Binding to a surface made largely of β-strands poses a mixed chemical problem: exposed nonpolar side chains can be covered, but the charged groups and backbone among them lose contact with water in the process. The target here was an SRPBCC family protein from Alphaproteobacteria, possibly a single domain of it, and the binder was a helical minibinder of 65 residues.

Target sequence: MIDAVGHVEAAVSADMAWTLLGGFDNLPLWLPKIRKSILEDGGRLRRLALADGVTIIERLLSFDEQKRFYTYAYVSGPDPVEDYVGKVAVETSGPDSCIITWGSFFLPVGLSDLEATERYQGAYTSALRYVKTLLETNARKVPSQDFS

Starting binder sequence: MSEEELFEARLHEVFVALLIRLAKAEPENWDDLVREYAEEGGVSYEDLADKVEDFFGETYRRYRR

Every structure, gain, loss and neutral effect described here was estimated by computation, and none was measured.

In the starting model, binder helix 1 lay against target Met1, Leu61, Asp83 and Phe105. From helix 3, binder Phe55 covered target Thr71, Val85, Lys87 and Phe105, while binder Phe56 covered target Leu61, Ser62 and Thr71. The binder's backbone formed hydrogen bonds to target Arg59, Ser62, Asp64 and Lys87. Each step altered the best design so far, called the incumbent, and all changes refer to binder residues.

## Step 1: Ile20Tyr

Ile20Tyr improved predicted binding and was carried forward. In helix 1, isoleucine had touched target Met1 and Asp83, whereas tyrosine rested on Asp83 alone. A side chain with a polar tip may suit an acidic neighbour better, although the contacts themselves offered no clear reason for the gain.

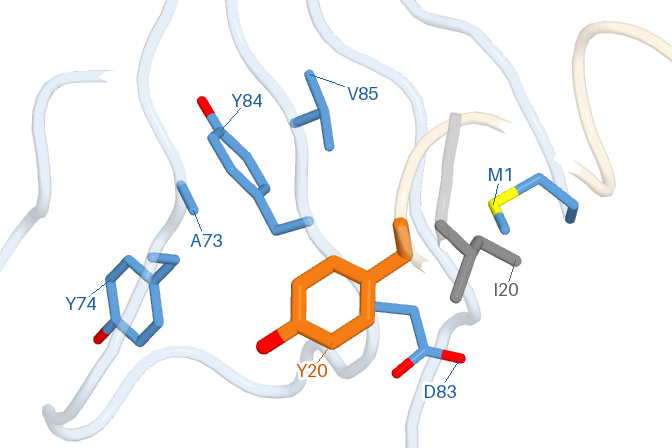
Ile20Tyr near target Met1, Asp83 and Val85, with the old side chain in gray, the new one in orange and target residues in blue. Each close-up shows one of several predicted models, with close polar atoms joined by dashes; some don't hold up in repeat predictions, and the text doesn't count them.

## Step 2: Asp54Met

With Asp54Met, predicted binding was essentially unchanged, and the incumbent stayed. This helix 3 residue hydrogen-bonded to target Lys87 through its backbone both before and after. Because that bond did not involve the side chain, the carboxylate was probably contributing little.

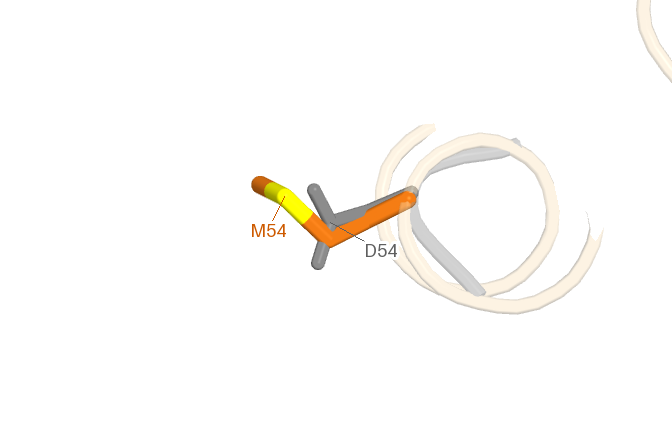
Asp54Met, with no target residue near enough to be drawn.

## Step 3: Ala23Ile/Phe55Tyr/Gly57Phe/Glu58Tyr

Computed binding went down sharply with Ala23Ile/Phe55Tyr/Gly57Phe/Glu58Tyr, which was discarded. The variant could not be placed reliably on the target. Ala23 had sat against target Leu61, Phe55 had covered the patch around target Val85, and loop residue Gly57 and neighbouring Glu58 had grazed target Asp64. Every replacement added bulk, so crowding was plausible, but no single change could be blamed.

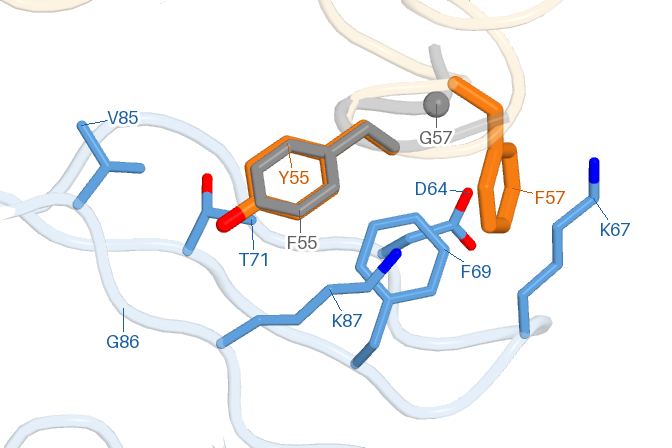
Phe55Tyr and Gly57Phe, overlaid on the incumbent's pose, near target Asp64, Phe69, Thr71, Val85 and Lys87.

## Step 4: Ala23Trp

Ala23Trp ranked far lower and was not kept. Alanine in helix 1 had nestled against target Leu61 while its backbone hydrogen-bonded to target Arg59; tryptophan left no dependable binding geometry. The helix probably approached the sheet too closely here to admit an indole ring.

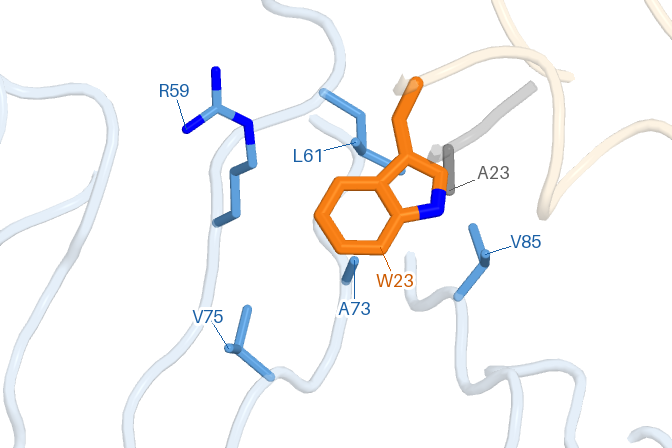
Ala23Trp among target Arg59, Leu61, Ala73, Val75 and Val85.

## Step 5: Val16Glu

Computed binding went up with Val16Glu, giving a new incumbent. Like valine, glutamate at this helix 1 position lay against target Met1 and Phe105, although it also brought a negative charge near target Asp3. Its methylene groups may have supplied the packing while its carboxylate stayed solvated. Glutamate also generally suits a helix better than β-branched valine does.

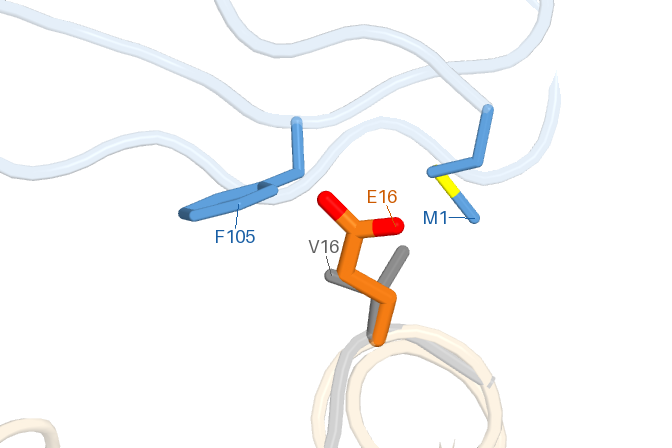
Val16Glu beside target Met1 and Phe105.

## Step 6: Leu22Ala

Leu22Ala ranked higher and was adopted. Neither side chain at this helix 1 position made a lasting contact with the target, and binder Glu16 lost its packing against target Met1. The contacts therefore did not explain the gain, which may have arisen within the binder's own fold.

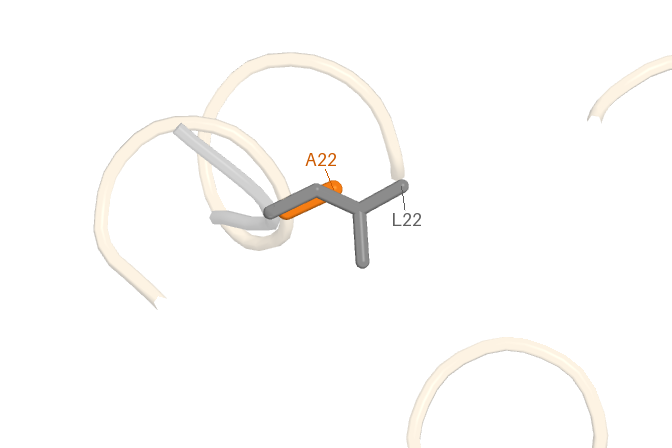
Leu22Ala, with no target residue within drawing range.

## Step 7: Ala25Ser

Ala25Ser greatly reduced predicted binding, so alanine was retained. The position lay in the loop after helix 1 and had no consistent target contact in either form. The interface gave no explanation, though the added hydroxyl might have disturbed the turn between the helices.

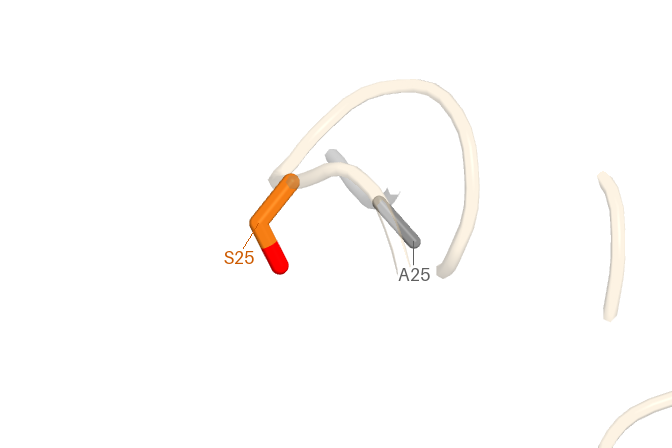
Ala25Ser, shown without target residues because none lies close enough.

## Step 8: Phe15Trp/Glu16Asp/Pro27Asp/Thr59Phe

Phe15Trp/Glu16Asp/Pro27Asp/Thr59Phe ranked much lower and was set aside. Its position on the target was uncertain. In the incumbent, Phe15 had brushed target Phe105, Glu16 had packed against it, and Pro27 had grazed target Leu61. Thr59, in helix 4, had rested on target Ser62 and hydrogen-bonded to the backbone of target Phe63. Phenylalanine could not supply that side-chain bond, and aspartate offered less nonpolar surface than glutamate, but the individual effects were not separated.

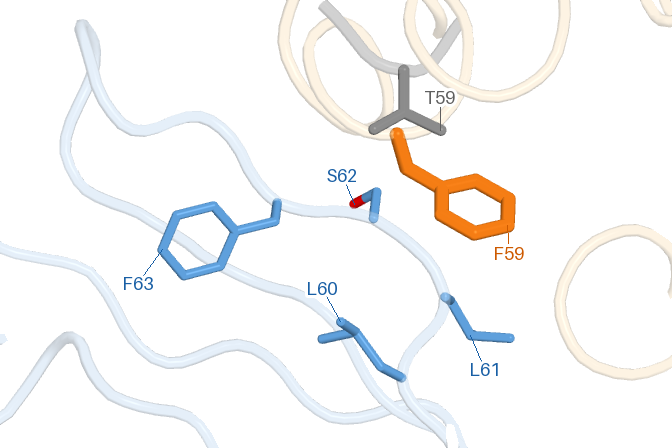
Thr59Phe, superimposed on the incumbent's pose, beside target Leu60, Leu61, Ser62 and Phe63.

## Step 9: Phe15His/Lys24Glu/Phe56Trp/Glu58Asn

For Phe15His/Lys24Glu/Phe56Trp/Glu58Asn, computed binding went down steeply, and the incumbent stood. No trustworthy complex emerged. Phe15 and Lys24 had made only glancing contact with target Phe105 and Arg59, respectively, and the Glu58 backbone had bonded to target Asp64. Phe56 had been packed against target Leu61, Ser62 and Thr71, where a larger ring may not have fitted. The other changes could equally have contributed.

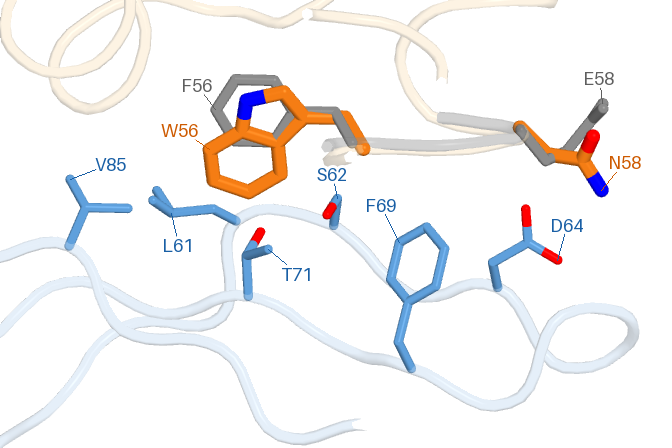
Phe56Trp and Glu58Asn, laid onto the incumbent's pose, near target Leu61, Ser62, Asp64 and Thr71.

## Step 10: Phe15Leu/Tyr20Asn/Asp54Thr/Phe55Tyr

Predicted binding was much reduced by Phe15Leu/Tyr20Asn/Asp54Thr/Phe55Tyr, and none of these changes was kept. The variant lacked a well-defined bound position. It shrank the side chains beside target Phe105 and Asp83 and altered both residues whose backbones had bonded to target Lys87. As in step 3, tyrosine at binder position 55 may have forced a hydroxyl into a largely nonpolar contact, but that change was never tested alone.

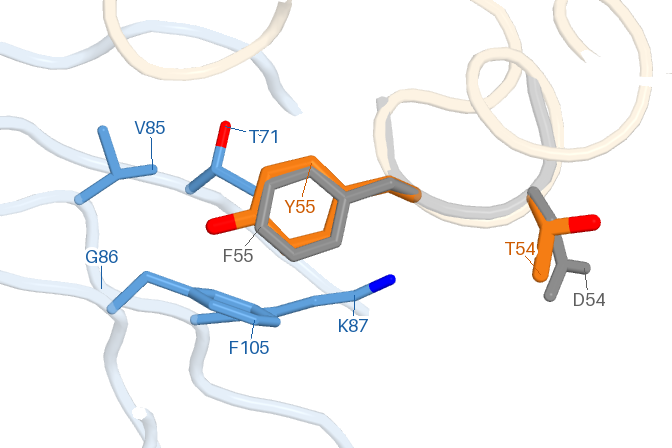
Phe55Tyr and Asp54Thr, placed on the incumbent's pose, near target Thr71, Val85, Lys87 and Phe105.

## Step 11: Leu19Ile/Tyr20Met/Asn29Glu/Tyr37Met

Predicted binding was improved by Leu19Ile/Tyr20Met/Asn29Glu/Tyr37Met, and the whole set passed into the incumbent. Leu19 had packed against target Phe105, and isoleucine reached target Val85 as well. Methionine at position 20 kept the contact with target Asp83 and regained the one with target Met1. Positions 29 and 37, in helix 2, had no steady hold on the target before or after. Broader nonpolar coverage by helix 1 was a reasonable explanation, although no change could be credited individually.

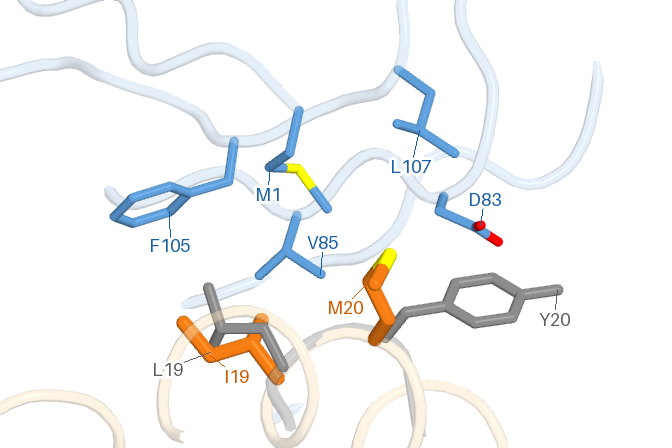
Tyr20Met and Leu19Ile against target Met1, Asp83, Val85, Phe105 and Leu107.

## Step 12: Phe15Trp/Ala23Pro/Phe55Ile/Phe56Tyr

Phe15Trp/Ala23Pro/Phe55Ile/Phe56Tyr ranked far below the incumbent and was dropped. No reliable docking arrangement was found. The set enlarged a residue bordering target Phe105 and replaced both phenylalanines that had covered the sheet around target Thr71. It also put proline, which lacks an amide hydrogen and tends to distort helices, where the binder's backbone had bonded to target Arg59. Any of these might have been disruptive.

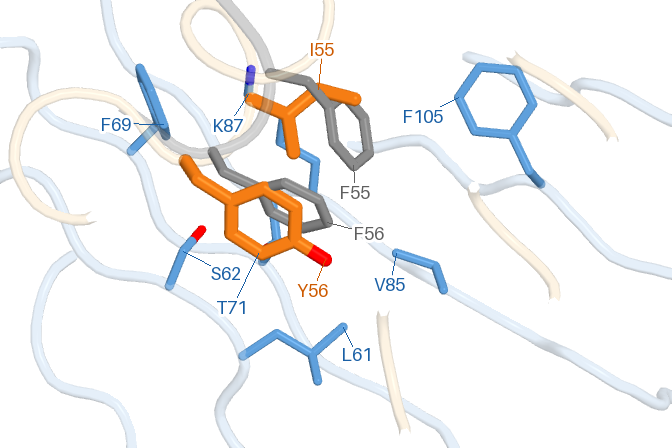
Phe55Ile and Phe56Tyr, overlaid on the incumbent's pose, facing target Leu61, Ser62, Thr71, Val85 and Phe105.

## Step 13: Phe56Ile

Phe56Ile alone sent computed binding down sharply and was rejected. Phenylalanine had spanned target Leu61, Ser62 and Thr71, with a backbone hydrogen bond to Ser62; with isoleucine, the complex could not be modelled with confidence. Hydrophobicity was apparently not enough, and the reach and flat shape of the phenyl ring probably mattered.

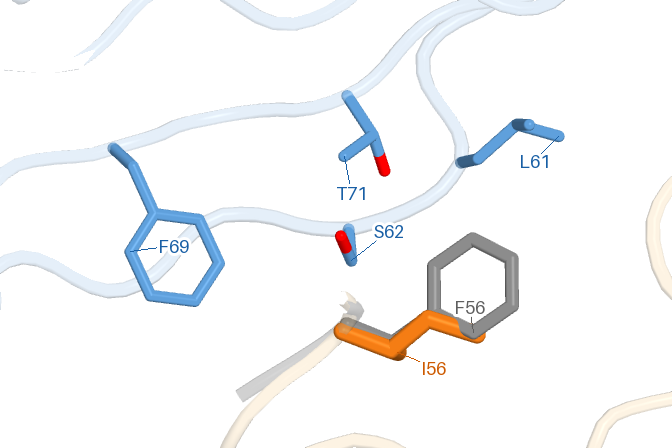
Phe56Ile next to target Leu61, Ser62, Phe69 and Thr71.

## Step 14: Phe15Ala

Phe15Ala ranked much lower, and phenylalanine stayed. The ring had only skimmed target Phe105, and alanine made no persistent target contact. Elsewhere, binder Ile19 lost its packing against target Phe105, and binder Trp30 lost its packing against target Ser62. These indirect losses suggested that Phe15 helped to hold other binder side chains in place.

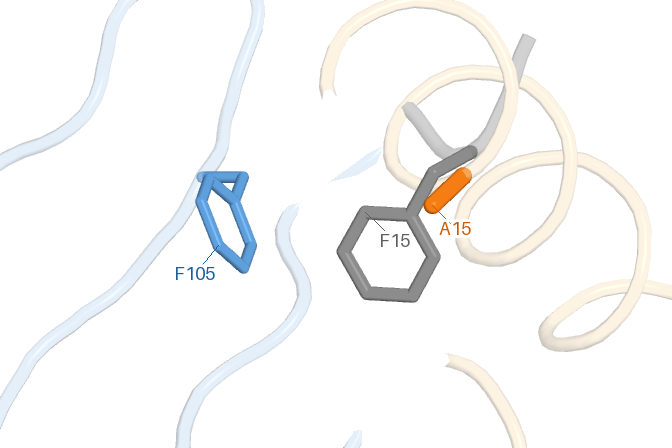
Phe15Ala near target Phe105.

## Step 15: Glu16Ile

With Glu16Ile, predicted binding was greatly reduced, so glutamate remained. Both residues lay against target Met1 and Phe105, and the contacts did not account for the difference. Together with step 5, the result suggested that this position suited a long, flexible side chain with a polar end better than a β-branched, nonpolar one.

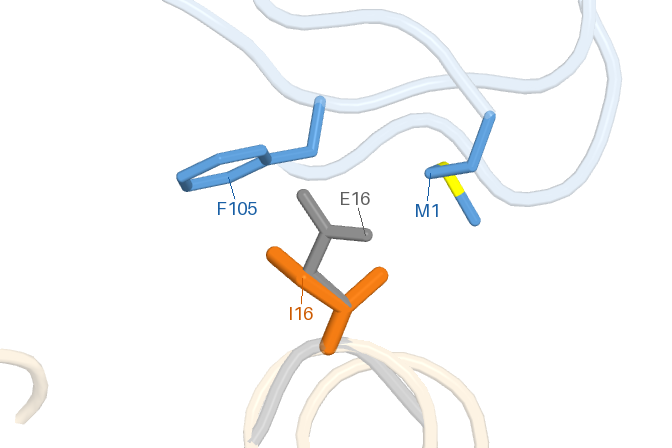
Glu16Ile alongside target Met1 and Phe105.

## Step 16: Asp54Arg

Computed binding went down with Asp54Arg, which was not adopted. The backbone hydrogen bond to target Lys87 survived, leaving no lost contact to explain the decline. Since uncharged methionine had been tolerated in step 2, the likelier cause was the added positive charge, perhaps through longer-range repulsion from that lysine.

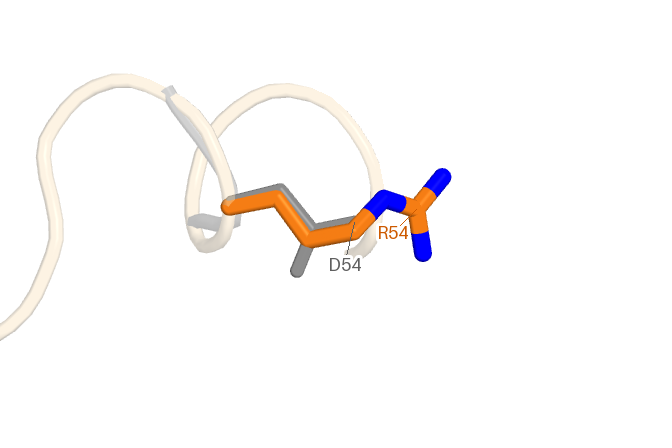
Asp54Arg, with no target residue close enough to appear.

## Step 17: Glu58Thr

Glu58Thr ranked lower, leaving the incumbent in place. Threonine in helix 4 kept the backbone hydrogen bond to target Asp64 and added packing against that residue, but binder Trp30 lost contact with target Ser62. The β-branched side chain may have shifted the binder slightly, at a cost that the new contact did not repay.

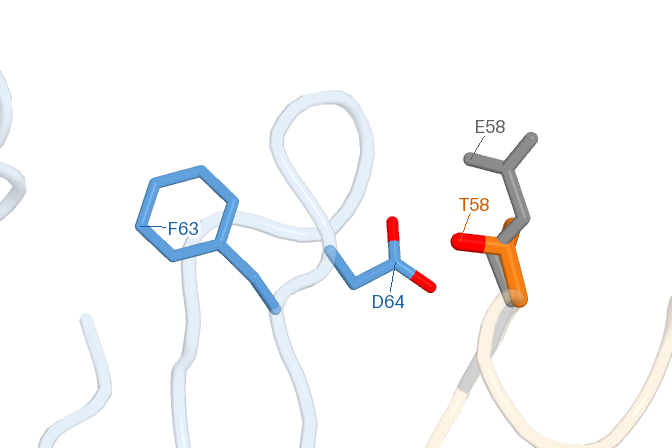
Glu58Thr beside target Phe63 and Asp64.

## The resulting design and the needs of the site

The best design came from step 11 and ranked far higher than the start, with a confidently predicted interface. It differed from the start by Val16Glu/Leu19Ile/Ile20Met/Leu22Ala/Asn29Glu/Tyr37Met.

Final binder sequence: MSEEELFEARLHEVFEALIMRAAKAEPEEWDDLVREMAEEGGVSYEDLADKVEDFFGETYRRYRR

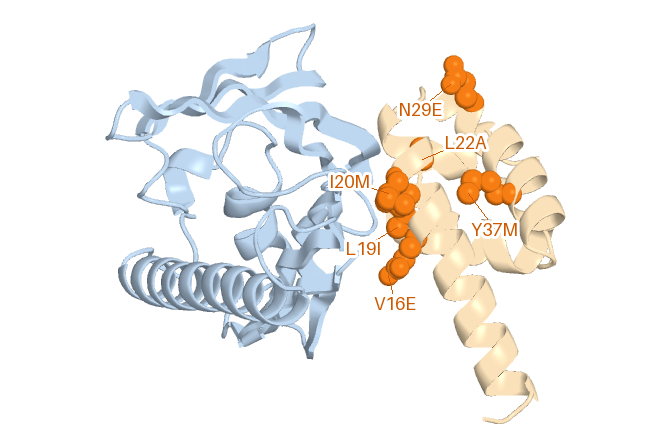
The whole final complex, with the target in pale blue, the binder in pale orange and side chains that differ from the start as orange spheres.

The predictions favored a pair of phenylalanines on the target's sheet: binder Phe55 over target Thr71, Val85, Lys87 and Phe105, and binder Phe56 over target Leu61, Ser62 and Thr71. The evidence was firmer for Phe56, since Phe55 was only ever replaced alongside other residues. Binder Trp30 added coverage of target Leu61 and Ser62, and Phe15 appeared to act as a support.

Along binder helix 1, the favored arrangement had unbranched Glu16 against target Met1 and Phe105, nonpolar Ile19 against target Val85 and Phe105, and flexible Met20 against target Met1 and Asp83. Small Ala23 sat on target Leu61, and binder Lys24 formed a salt bridge with target Asp83. Backbone hydrogen bonds joined binder Ala23 to target Arg59, binder Asp54 and Phe55 to target Lys87, binder Phe56 to target Ser62, and binder Glu58 to target Asp64. The binder's Thr59 side chain bonded to the backbone of target Phe63.

In the binder, the predictions disfavored bulk at position 23, β-branched residues at 16, 56 and 58, positive charge at 54, and loss of the large side chain at 15. Away from the interface, they favored alanine over leucine at 22 and over serine at 25, suggesting that this target also required a binder whose own fold presented its side chains accurately.